The target was a bacterial metallophosphoesterase. Its binding site comprised helices and loops bearing aliphatic and aromatic side chains alongside polar residues and arginines.

Target sequence: MKRFRTGWISDIHLGSKGSKADALLQFLREYEFEKLYIVGDFIDVWQLRRGIYWPQAHNDVIQKILRAGRKGTHVIYIPGNHDEFVAHFFGHFGAVEIMPRDIHTTADGRRLLVIHGHELDTVVQNIKWLAFVGDVGYQLLLKLNAPVNTFRRLFGLGYWSLSAYVKKSVKNAVSFIGAFENAIVQYAQADKVEGVVCGHIHSPVIRTIESTTYYNSGDWVESLSALVEDFNGHIELVTNFAVDATGRPPTHLDHHDDDEPATPTAPLPAPASL

Starting 72-residue minibinder: MSFLMFLQMLILILAVADGEDLNEVVDRYVTDPELAAKLKKMLDENPDASQSELTQKIMKVFFDHDDEKKAQ

The binder engaged this site mainly through helices 1 and 4. All structures and binding outcomes were computed, and none was measured. Each variant was made from and compared with the reference, meaning the best design so far, initially the starting sequence.

## Variant 1: Leu14Gln

Binder Leu14, on helix 1, grazed target Ile62, Leu66 and Phe93. Glutamine there was predicted to weaken binding and was discarded. No reliable pose emerged, possibly because a polar amide suited this hydrophobic patch poorly.

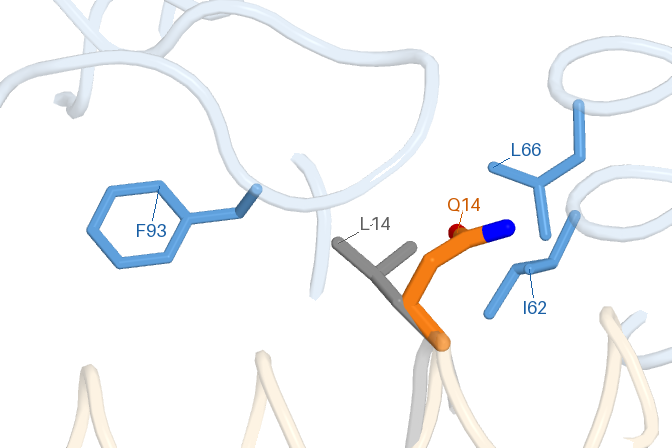
Leu14Gln overlaid on the reference pose, with the old side chain gray, the new one orange, and target Ile62, Leu66 and Phe93 blue. Only one of the repeated predictions is pictured each time, with dashes for its possible hydrogen bonds; the text goes by what most predictions agree on, which may be fewer bonds.

## Variant 2: Gln56Phe

On helix 4, binder Gln56 rested against target Ile52 and Trp54. The phenylalanine variant came out behind in the prediction and was dropped. Its placement was uncertain, but a rigid ring may have fitted less readily than flexible glutamine.

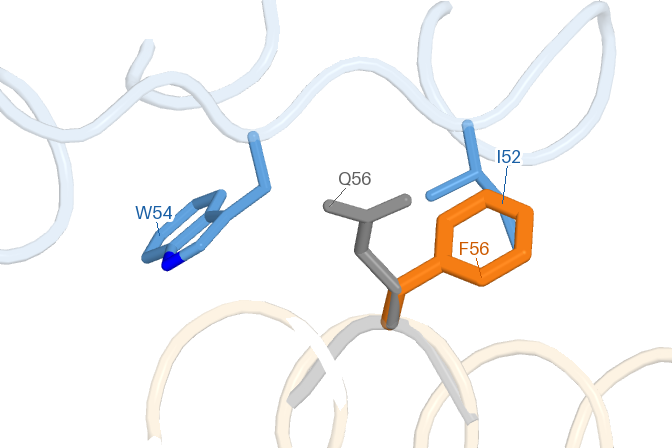
Gln56Phe overlaid on the reference pose beside target Ile52 and Trp54.

## Variant 3: Ser52Tyr

Binder Ser52, also on helix 4, hydrogen-bonded to the backbone of target Trp54. Tyrosine weakened predicted binding, and serine stayed. The complex could not be modelled confidently; the much larger side chain probably could not reproduce serine's close approach.

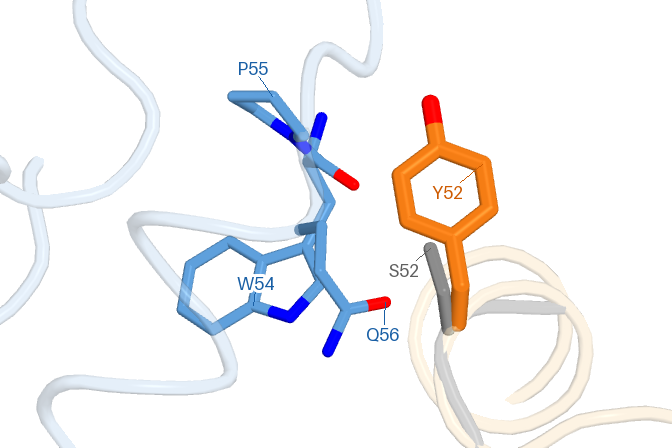
Ser52Tyr overlaid on the reference pose near target Trp54, Pro55 and Gln56.

## Variant 4: Phe63Leu/Asp66Glu

Further along helix 4, binder Phe63 contacted target Val45, Leu48, Arg49 and Ile52, while binder Asp66 formed a salt bridge with that arginine. The pair came out behind in the prediction and was not kept. No dependable pose resulted. Reduced packing or altered salt-bridge geometry could have been responsible, as neither mutation was tested alone.

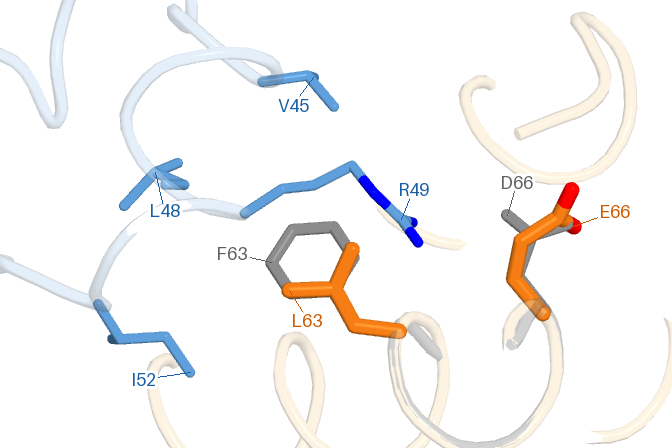
Phe63Leu/Asp66Glu overlaid on the reference pose with target Val45, Leu48, Arg49 and Ile52.

## Variant 5: Leu14Met

Methionine replaced binder Leu14, which lightly touched target Ile62, Leu66 and Phe93. The variant was predicted to strengthen binding and became the reference. Met14 packed against target Leu66 and Phe93, while binder Ala17 gained packing and a backbone hydrogen bond with target Gln63. The longer nonpolar chain may have reached the patch better in this design.

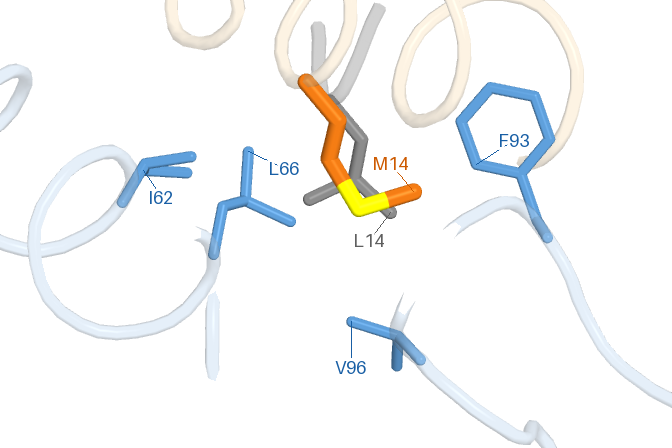
Leu14Met with target Ile62, Leu66, Phe93 and Val96.

## Variant 6: Phe3Asn

Early in helix 1, binder Phe3 lay against target Asp83, Glu84 and Val86. Asparagine left predicted binding essentially unchanged and was not adopted. It only brushed target Phe85, suggesting that the ring's contacts contributed little at this stage.

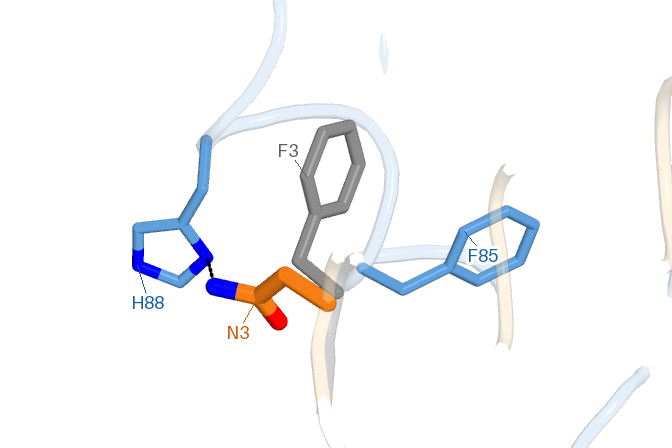
Phe3Asn near target Phe85 and His88, with the reference binder overlaid on the new pose.

## Variant 7: Met14Ser

Binder Met14 contacted target Leu66 and Phe93. With serine, the design fell far behind in the prediction, so methionine remained. No convincing pose was found, consistent with a short, polar residue leaving the hydrophobic patch uncovered.

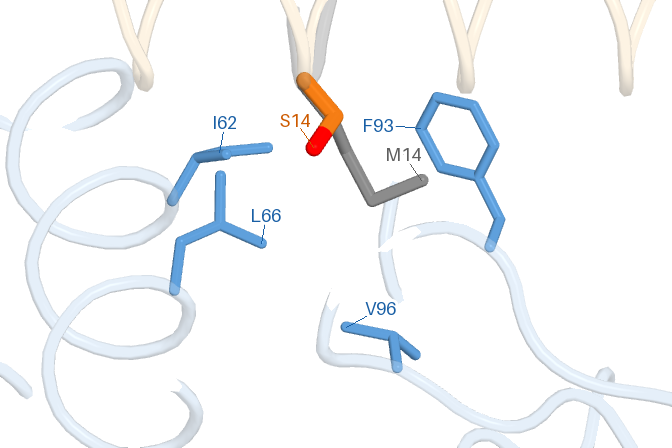
Met14Ser overlaid on the reference pose with target Ile62, Leu66, Phe93 and Val96.

## Variant 8: Met14Trp/Ala17Trp

Binder Met14 met target Leu66 and Phe93. One turn away, binder Ala17 touched target Ile62 and Gln63, with a backbone hydrogen bond to the latter. The two tryptophans were predicted to weaken binding greatly and were rejected. The pose was unresolved; crowding seemed likely but could not be assigned to either ring.

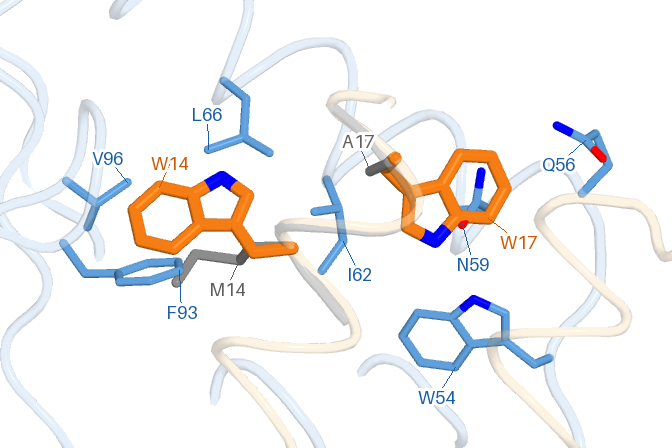
Met14Trp/Ala17Trp overlaid on the reference pose near target Trp54, Asn59, Ile62, Leu66 and Phe93.

## Variant 9: Met59Ile

Binder Met59, on helix 4, sat against target Leu48, Ile52 and Trp54. Isoleucine came out ahead in the prediction and was carried forward. It kept the same partners, perhaps fitting them better with its less flexible, branched chain. Binder Thr55 gained a hydrogen bond to target Asn59, and binder Gln51 switched one from target Asn59 to target Gln56.

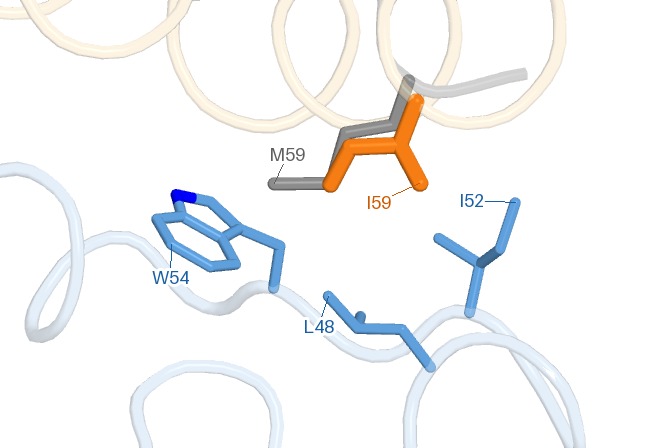
Met59Ile with target Leu48, Ile52 and Trp54.

## Variant 10: Phe6Met/Leu7Ile

On helix 1, binder Phe6 touched target Val45, and binder Leu7 touched target Phe89 and Ile98. Together the mutations strengthened predicted binding, and both entered the reference. Met6 contacted target Phe85, and Ile7 contacted target Phe85, Val86 and Phe89. Binder Met9 and Ala17 gained contacts with target Val45 and Asn59, respectively, while binder Phe3, Leu4 and Leu10 lost those with target Pro79, Phe89 and Tyr77. The benefit may have reflected repacking along the helix, and neither mutation could be credited alone.

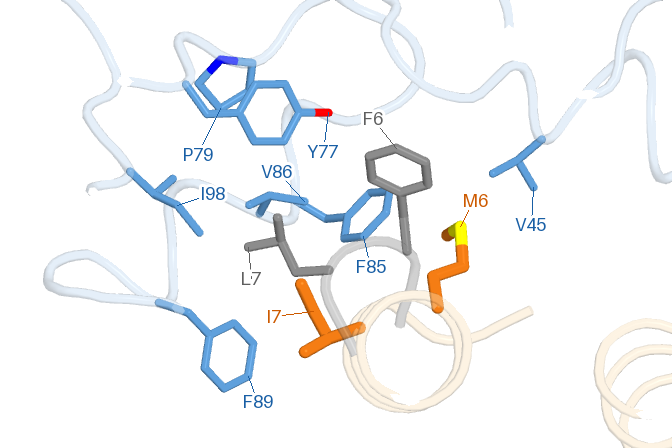
Phe6Met/Leu7Ile with target residues including Val45, Phe85, Val86, Phe89 and Ile98.

## Variant 11: Ala17Gln

Binder Ala17 now lay against target Asn59 and Ile62. Glutamine came out far behind in the prediction and was discarded. The binder could not be placed reliably, possibly because there was little room beyond alanine's methyl group.

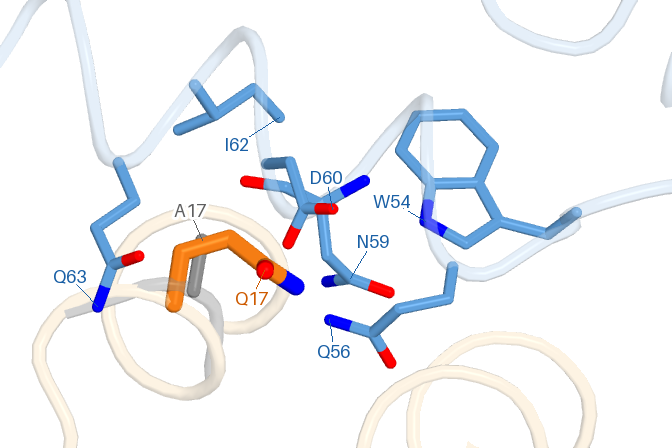
Ala17Gln overlaid on the reference pose near target Asn59, Asp60, Ile62 and Gln63.

## Variant 12: Thr55Arg

Binder Thr55, on helix 4, packed against target Trp54 and hydrogen-bonded to target Asn59. Predicted binding weakened sharply with arginine, so threonine was retained. No trustworthy pose emerged; a long, charged chain probably could not fill threonine's compact dual role.

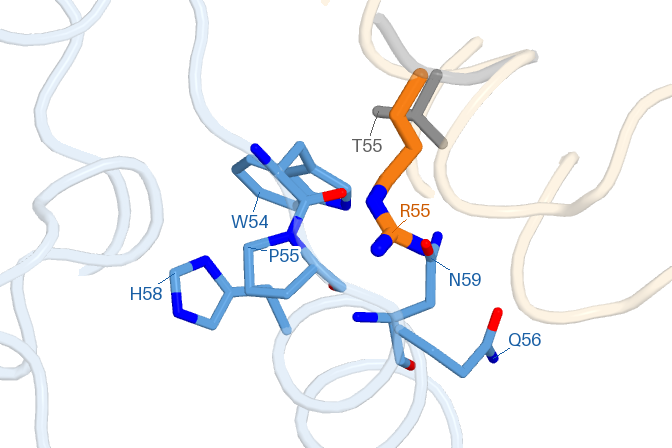
Thr55Arg overlaid on the reference pose near target Trp54, His58 and Asn59.

## Variant 13: Ala17Leu

Leucine replaced binder Ala17 beside target Asn59 and Ile62. It was predicted to weaken binding greatly, and the reference stood. The pose was uncertain, but similar losses with polar glutamine and nonpolar leucine pointed to size as the constraint.

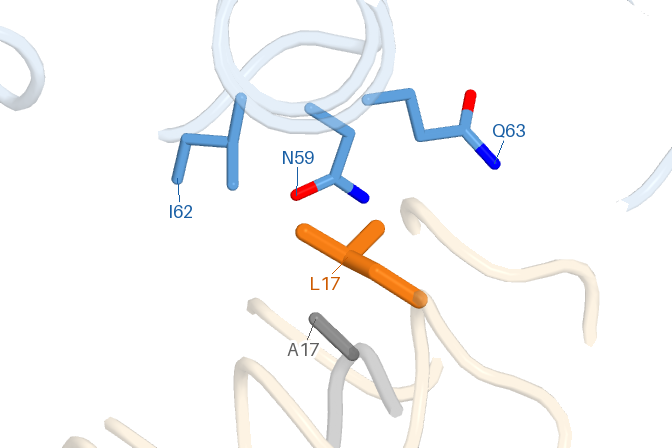
Ala17Leu with target Asn59, Ile62 and Gln63.

## Variant 14: Met14Leu

Binder Met14, by now touching target Ile62 and Phe93, was returned to leucine. This variant came out ahead in the prediction and became the reference. Leu14 kept both partners. Binder Gln51 traded its hydrogen bond to target Gln56 for bonding and packing with target Asn59, which lost its contact with binder Ala17 and its hydrogen bond with binder Thr55. These contacts did not clearly explain the reversal of variant 5, although the intervening mutations may have changed which shape fitted best.

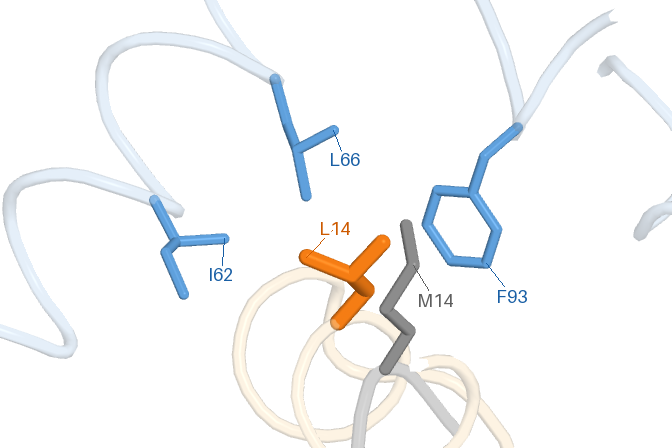
Met14Leu with target Ile62, Leu66 and Phe93.

## Variant 15: Phe3Asn

In this reference, binder Phe3 packed against target Phe85. Asparagine weakened predicted binding and was not kept. It only skimmed target Phe85 and His88, and binder Ile7 lost contact with target Phe90. Having acquired an aromatic partner, the ring apparently mattered more than in variant 6.

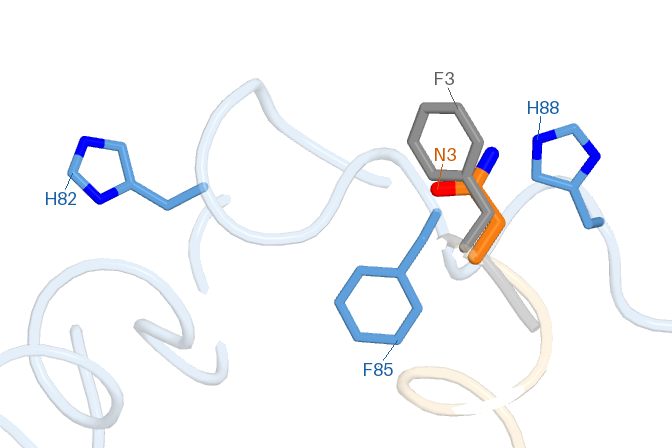
Phe3Asn with target His82, Phe85 and His88.

## Final design and target preferences

The best design was variant 14, which carried Phe6Met/Leu7Ile/Met59Ile and came out far ahead of the start in the prediction, with a confidently modelled interface.

Final sequence: MSFLMMIQMLILILAVADGEDLNEVVDRYVTDPELAAKLKKMLDENPDASQSELTQKIIKVFFDHDDEKKAQ

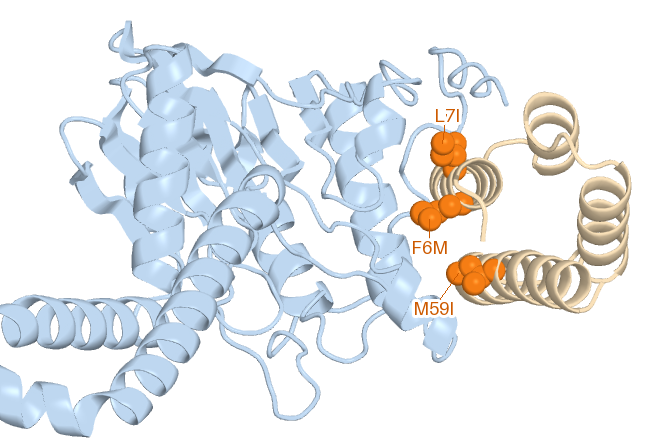
The final complex, with the target pale blue, the binder pale orange, and side chains differing from the start as orange spheres.

On binder helix 1, the predictions favored a hydrophobic face: Phe3 against target Phe85, the Met6/Ile7 pair, and leucine or methionine at position 14 against target Phe93, the better choice depending on the surrounding sequence. Position 17 favored small alanine beside target Ile62 and Gln63.

On helix 4, they favored Ile59 against target Leu48 and Ile52, with binder Ser52, Thr55 and Gln56 retained around target Trp54, and the binder's Phe63/Asp66 pair at target Arg49. Untested polar contacts linked binder Asp18 to target Arg70, binder Asp67 to target Arg49, and binder Gln51 to target Asn59 and Gln63. The predictions argued against polar residues at binder position 14, enlargement at position 17, bulky replacements at positions 52, 55 and 56, and removal of Phe3 once it packed against target Phe85.